Fitting a minibinder to the flavin reductase RutF

A protein surface that mixes small nonpolar patches, exposed backbone and charged side chains asks a lot of a binder. The binder has to cover the greasy parts while replacing the hydrogen bonds that polar groups give up when water is pushed aside. That is the problem at this site on RutF, an NADH-FMN oxidoreductase of the flavin reductase (DIM6/NTAB) family from Actinomycetes.

Target sequence: MTDGEALRDRVPGGPRIPRVPARDDDRAVEHTLFRSAFRQVASPVAVLLARTGRGGTRGITCTSAVSLSGRPPMLLVAVDDKTGMTATVRETGRFSVNFLAADRAAWAHAFSSRDQDLGELASVIVPGRTPVPTLAAGTSAVLECRTADVHRGGDHWILCGTVVHARFQADTEPLLYLGGSYGTFHSATGTAAPHEPPVPAVAGPASHPETPPDTQPQTQP

Starting minibinder, 64 residues: SFEAYLQGRLALLRMLQRRLGAAIRSGRATEAQIQAIIRDINQVLNWLDQFAREEAEERRRRGQ

The two are predicted to dock like this:
Amino acid sequence: MTDGEALRDRVPGGPRIPRVPARDDDRAVEHTLFRSAFRQVASPVAVLLARTGRGGTRGITCTSAVSLSGRPPMLLVAVDDKTGMTATVRETGRFSVNFLAADRAAWAHAFSSRDQDLGELASVIVPGRTPVPTLAAGTSAVLECRTADVHRGGDHWILCGTVVHARFQADTEPLLYLGGSYGTFHSATGTAAPHEPPVPAVAGPASHPETPPDTQPQTQP
Amino acid sequence: SFEAYLQGRLALLRMLQRRLGAAIRSGRATEAQIQAIIRDINQVLNWLDQFAREEAEERRRRGQ
Repeated sequence: MTDGEALRDRVPGGPRIPRVPARDDDRAVEHTLFRSAFRQVASPVAVLLARTGRGGTRGITCTSAVSLSGRPPMLLVAVDDKTGMTATVRETGRFSVNFLAADRAAWAHAFSSRDQDLGELASVIVPGRTPVPTLAAGTSAVLECRTADVHRGGDHWILCGTVVHARFQADTEPLLYLGGSYGTFHSATGTAAPHEPPVPAVAGPASHPETPPDTQPQTQP
Repeated sequence: SFEAYLQGRLALLRMLQRRLGAAIRSGRATEAQIQAIIRDINQVLNWLDQFAREEAEERRRRGQ
């Protein structure tokens, strides 16, 4: 992939990244240590969708999508070179990032499959506000992007997208990936009180805990 | 397009309502399974409402 590199090389005023001489303590860590460290990092789970040339849809699960810029509104996502998703996105210059709801780990598995036989999931893929496929359900947020830039990052491609349409569900718990398991966010709020109580029947921190049976992921009302 | 967006979500809503009815009639669906269908229905309804508000706002910006 050279187009993004060539474009980046022509942008005036950007700082050059200096080459730093190797040091004993500057070598890249071994792959196993790297993976072990990232098992301790929670990541949101999203599905990238893009239209293919025959009107079909390519989708992949990713845990690398993050906000990039507020002005203009942009995100980035790192996509494994082996998925072919970067080539698909280049065909239309558009993709969507569909952050999954906490109870949709099965969808994360389905879009991770090399077979891409979606079965019933095909019915939840619908056109967005722009000419890009989106998930109509099972999401906490959906961001429709026009591709702004593409950069190589090791064995991945960084897709930078301008967000041209967004939808979200404020009360939907996100699907997170941590330590090889799916889960969700639980606020650590011992001192904060919302103006409006979230769900009736949940008292503040003074409530006596009624611990449910050990179930993973833990869900809160 | 507006029409395609609306039609896709209406078709999905009809399918989810049929699934909910079938799950209830079967007597074999778990509470979690029923709640997942209800959450999907609610999300589609919320997006339709948000879409209608955004479309109305867009028309005001265009002077229509």

None of these binders has been made or tested, so every structure and binding effect is a prediction. Each trial makes one mutation in the template, meaning the best design so far, and is judged against it. Mutations are always in the binder, and target residues are identified as such.

1. D40N, in helix 2, is expected to reduce affinity. It swaps a negative carboxylate for a neutral amide of similar shape. Neither version can be placed reliably on the target, so contacts cannot explain the result, and D40 stays.

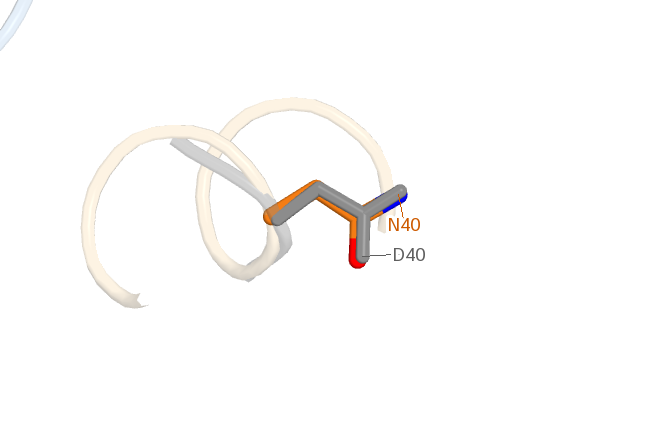
D40N, with the old binder laid onto the new pose; close-ups show the old side chain in gray, the new in orange and target residues in blue, though none is near enough to draw here. Throughout, dashed lines are the polar contacts of just the one model drawn; the text goes by what most predictions agree on, which may be fewer bonds.

2. Q43H, also in helix 2, makes the design less likely to bind, by the model. A flexible amide becomes a stiffer imidazole ring, but the binding geometry is uncertain both before and after. The template keeps Q43.

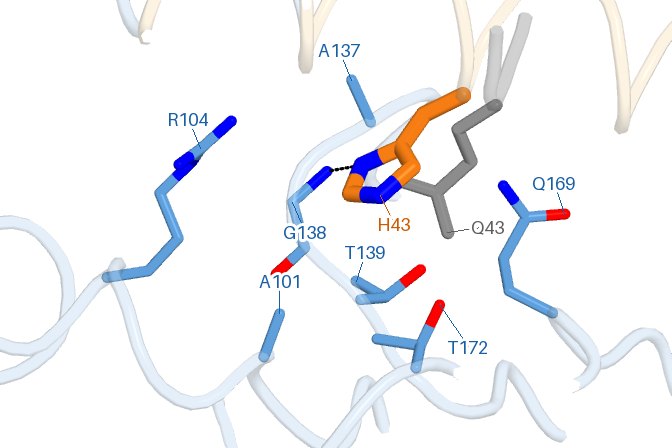
Q43H with target residues including A137, G138, T139 and Q169.

3. F2S is expected to enhance affinity and enters the template. The binder now takes a well-defined position, with S2, at the start of helix 1, just brushing target R129. So light a contact suggests that removing the phenyl ring may matter more than adding the hydroxyl.

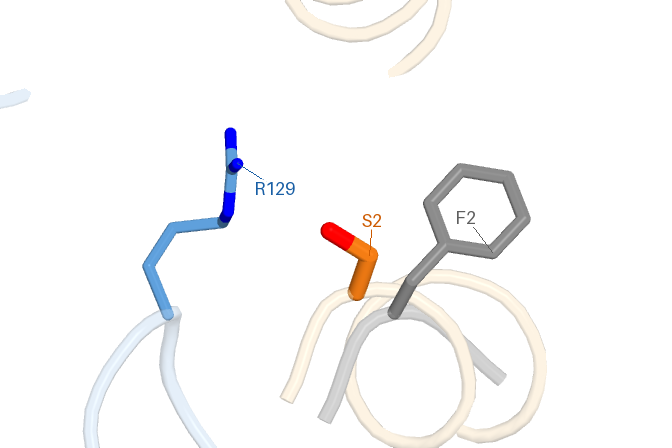
F2S beside target R129.

4. With A36K, binding is far less likely, by the model. The helix 2 alanine grazes target D103 and R104, whereas the lysine variant has no dependable placement. A long, positive side chain may be hard to fit near that arginine in this template, which retains A36.

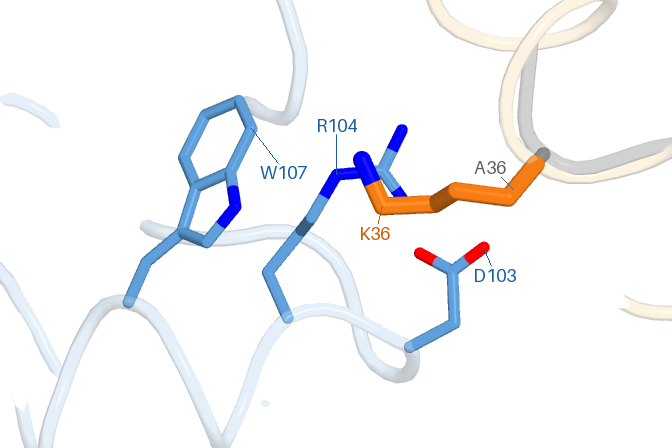
A36K laid onto the earlier design's pose, with target D103, R104 and W107.

5. A11R leaves predicted affinity about the same. Neither side chain at this helix 1 position makes lasting contact with the target. Elsewhere, binder W47 leaves target V142, meets target F168 and hydrogen-bonds to the backbone of target A136, with no net benefit. The mutation is not kept.

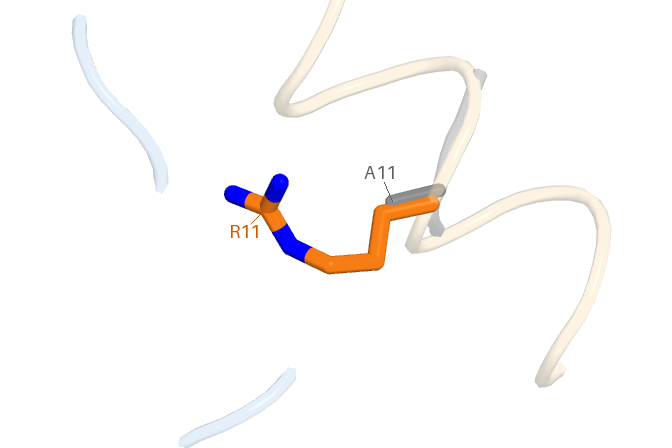
A11R, with no target residue near enough to draw.

6. E54Q is expected to reduce affinity. In helix 2, E54 forms salt bridges with target R129 and R167, and with neutral glutamine the binder's placement becomes uncertain. The negative charge probably helps hold this end of the helix, and E54 remains.

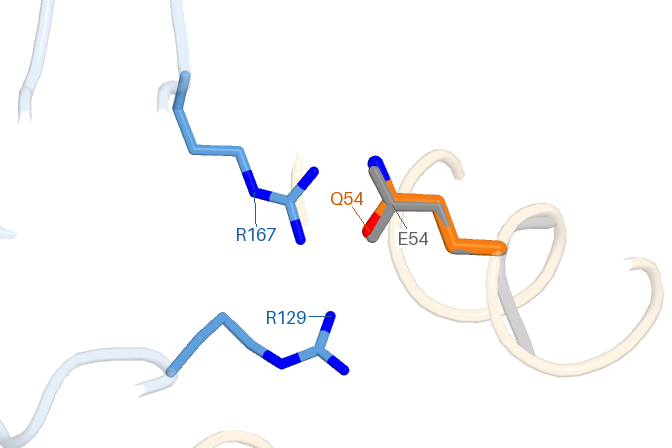
E54Q laid onto the earlier design's pose, with target R129 and R167.

7. R39Y is expected to reduce affinity sharply. The helix 2 arginine pairs with target D103, despite the nearby positive charge of target R104. Tyrosine cannot form that salt bridge, which may be why the variant finds no reliable position. R39 stays.

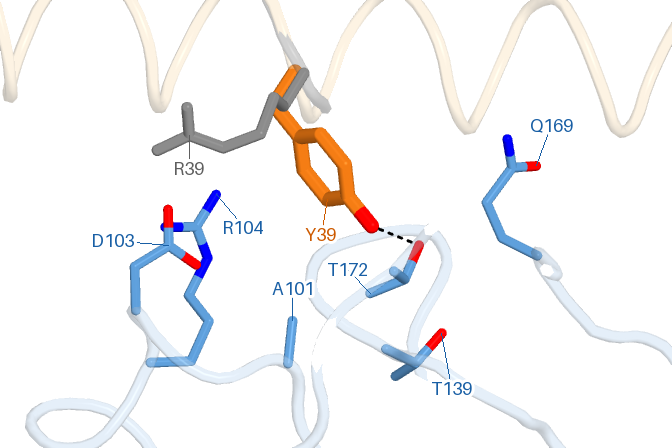
R39Y with target residues including D103, R104 and T139.

8. R9L makes the design far more likely to bind, by the model, and is carried forward. In helix 1, R9 lies against target V126 and A136 and hydrogen-bonds to target T134 and the backbone of target P127, while leucine only skims the first two. On helix 2, Q43 gains contact with target T139, and W47 trades target V142 for F168 and a hydrogen bond to the A136 backbone. Binder E54 loses its salt bridge to target R167. The same W47 shift brings no gain in trial 5, so a likelier explanation is the removal of a bulky, charged group from a nonpolar patch.

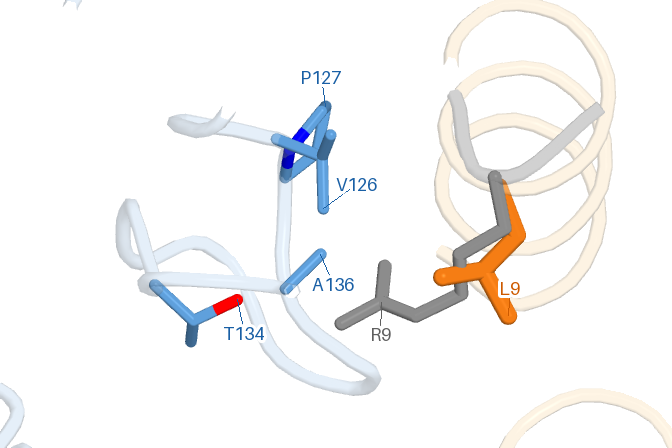
R9L with target V126, P127, T134 and A136.

9. G8M is expected to reduce affinity greatly, so G8 stays. The helix 1 glycine scarcely reaches target V126, while methionine rests against both V126 and P127. Binder R19 and N46 gain hydrogen bonds to target S123 and the F168 backbone, respectively. However, binder S2 and Y5 lose theirs to target R129 and R167, and binder A4 parts from target P127. The added bulk seems to pry the start of helix 1 away.

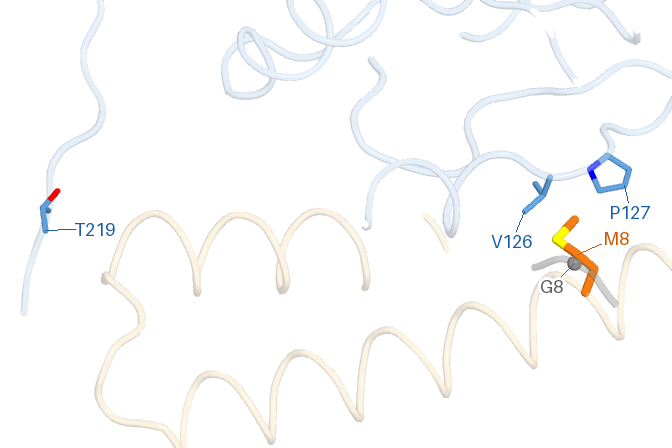
G8M with target V126, P127 and T219.

10. Q43E is about as likely to bind as the template, by the model, and is set aside. Both side chains touch target A137 and Q169 and hydrogen-bond to target T139 and the backbone of G138 and T139. Glutamate adds a hydrogen bond to target Q169 but sits less snugly against T139. Their shared shape apparently serves this loop equally well.

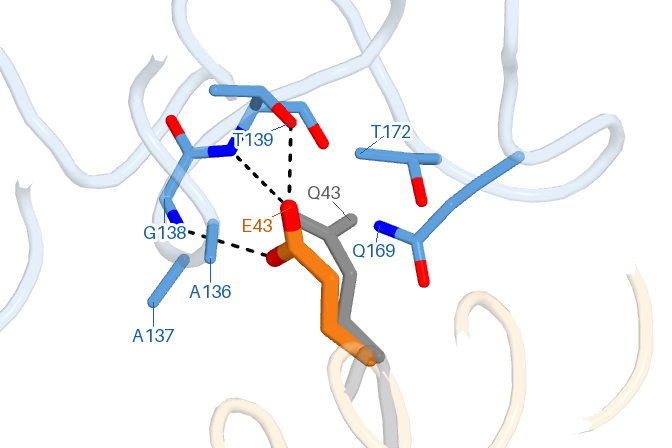
Q43E with target residues including A137, G138, T139 and Q169.

11. A36L has little effect on expected affinity. In this template, the A36 backbone hydrogen-bonds to target R104, while leucine instead leans on target D103 and R104. The trade appears even, and alanine remains.

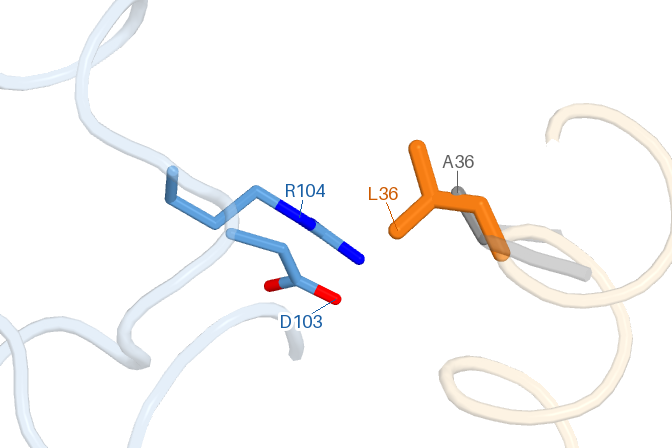
A36L beside target D103 and R104.

12. A11Y makes binding less likely, by the model, and is dropped. Neither alanine nor the much larger tyrosine keeps in touch with the target, so the contacts leave this loss unexplained.

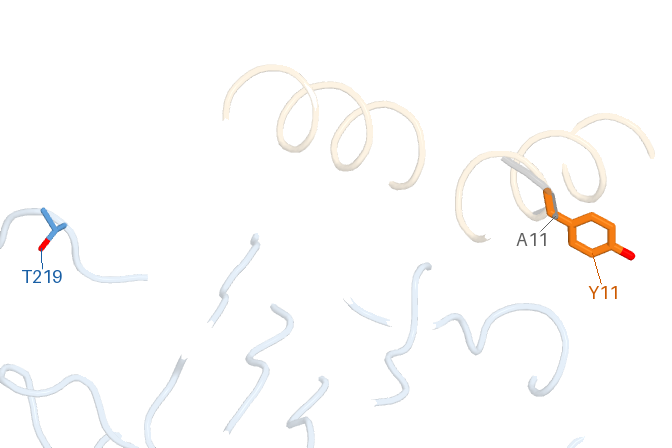
A11Y with target T219.

13. N46Q leaves expected affinity essentially unchanged. The helix 2 asparagine only grazes target F168 and Q169, whereas the longer glutamine hydrogen-bonds to the former's backbone and rests against the latter. Binder Q50 loses contact with target R167, which may cancel the gain. The template keeps N46.

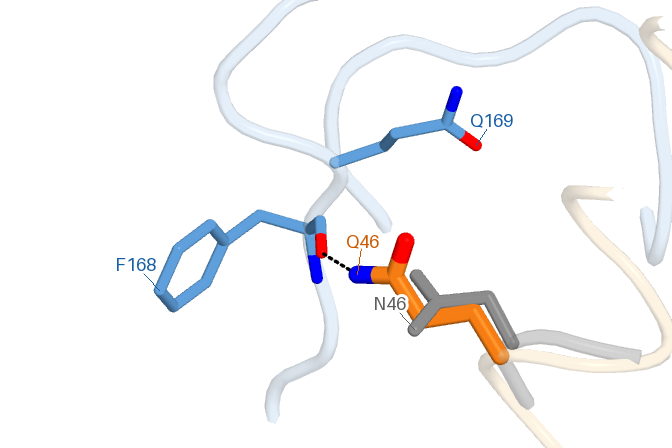
N46Q beside target F168 and Q169.

14. With M15A, the model finds binding about equally likely. The helix 1 methionine makes only glancing contact with target S123, and alanine makes no lasting contact. There seems little to lose here in this template, which keeps M15.

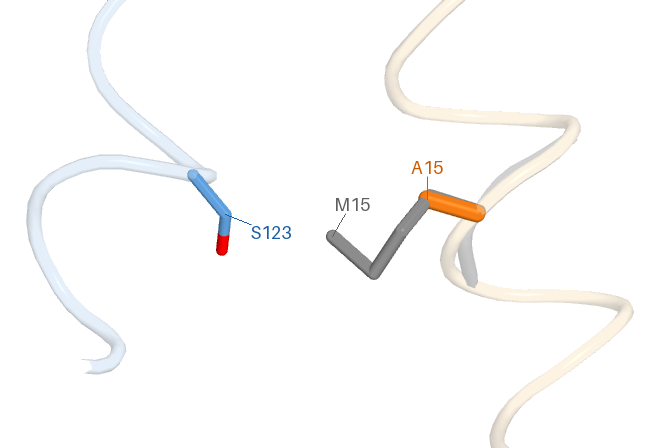
M15A beside target S123.

15. L12V is expected to enhance affinity and joins the template. Both side chains sit against target V124 and A136, but with valine, M15 a turn further along helix 1 also settles onto target S123. The smaller side chain may let the helix lie closer.

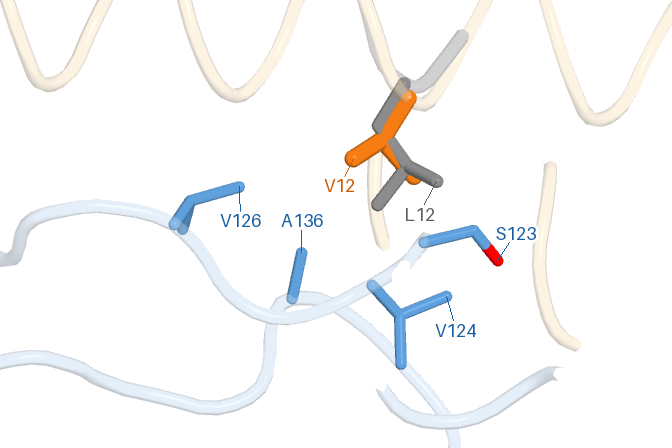
L12V with target S123, V124, V126 and A136.

16. A36K, made on the current template, is more likely to bind, by the model, and is kept. Where alanine brushes target D103 and R104, lysine lies along R104, despite their like charges, and forms a salt bridge with target E120. That pairing plausibly outweighs the loss of binder D40's hydrogen bond to the target G138 backbone. The template differs from that of trial 4 by R9L and L12V, so the mutation's predicted effect depends on its background.

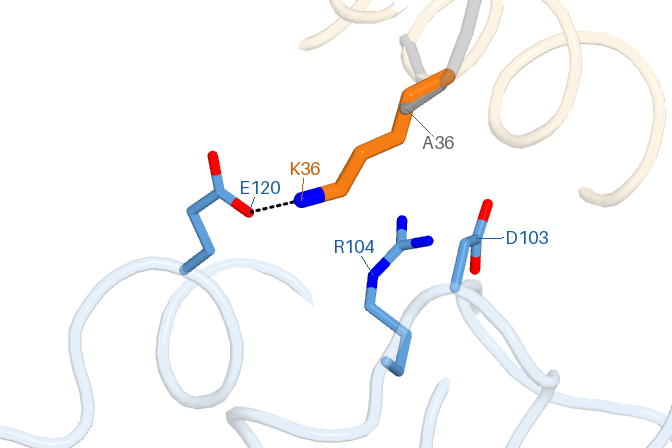
A36K with target D103, R104 and E120.

17. Y5F is expected to leave affinity about where it is. Either ring, projecting from helix 1, lies against target G128, R129 and R167. Phenylalanine gives up the hydrogen bond to R167, while binder W47 gains contact with target Q169. The hydroxyl appears dispensable, though the template retains Y5.

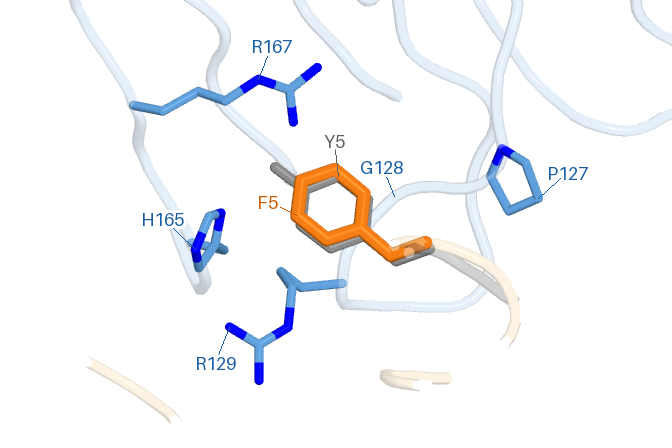
Y5F with target residues including G128, R129 and R167.

The best design overall is the template from trial 16, which carries F2S, R9L, L12V and A36K. By the model, it is far more likely to bind than the start, and its interface is predicted with confidence.

Final sequence: SSEAYLQGLLAVLRMLQRRLGAAIRSGRATEAQIQKIIRDINQVLNWLDQFAREEAEERRRRGQ

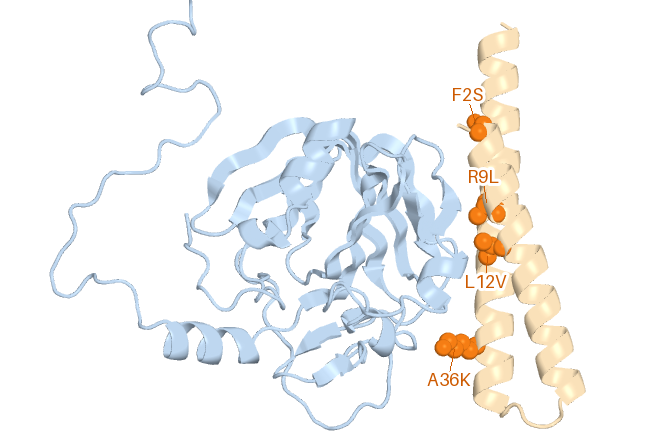
The whole final complex, with the target in pale blue, the binder in pale orange and side chains that differ from the start as orange spheres.

Along binder helix 1, the predictions favor modest, uncharged side chains facing the target's nonpolar V124, V126 and A136: glycine at 8, leucine at 9 and valine at 12. They also favor serine at 2, near target R129, and accept either tyrosine or phenylalanine at 5.

In the middle of helix 2, the modelled interface rests on W47, which lies against target A136, R167 and F168, and on position 43, where glutamine or glutamate can hydrogen-bond to the target loop at G138 and T139. Complementary charges flank this center. On one side, binder R19 and K36 pair with target E120, binder R39 with target D103, and binder D40 with target R104. On the other, binder E54 and E55 pair with target R129.

The predictions argue against removing the charges at binder positions 39, 40 and 54, and against phenylalanine at 2, methionine at 8, arginine at 9, tyrosine at 11 or histidine at 43. Of the two backgrounds tried, they favor lysine at 36 only in the one with smaller side chains at 9 and 12, where it reaches target E120.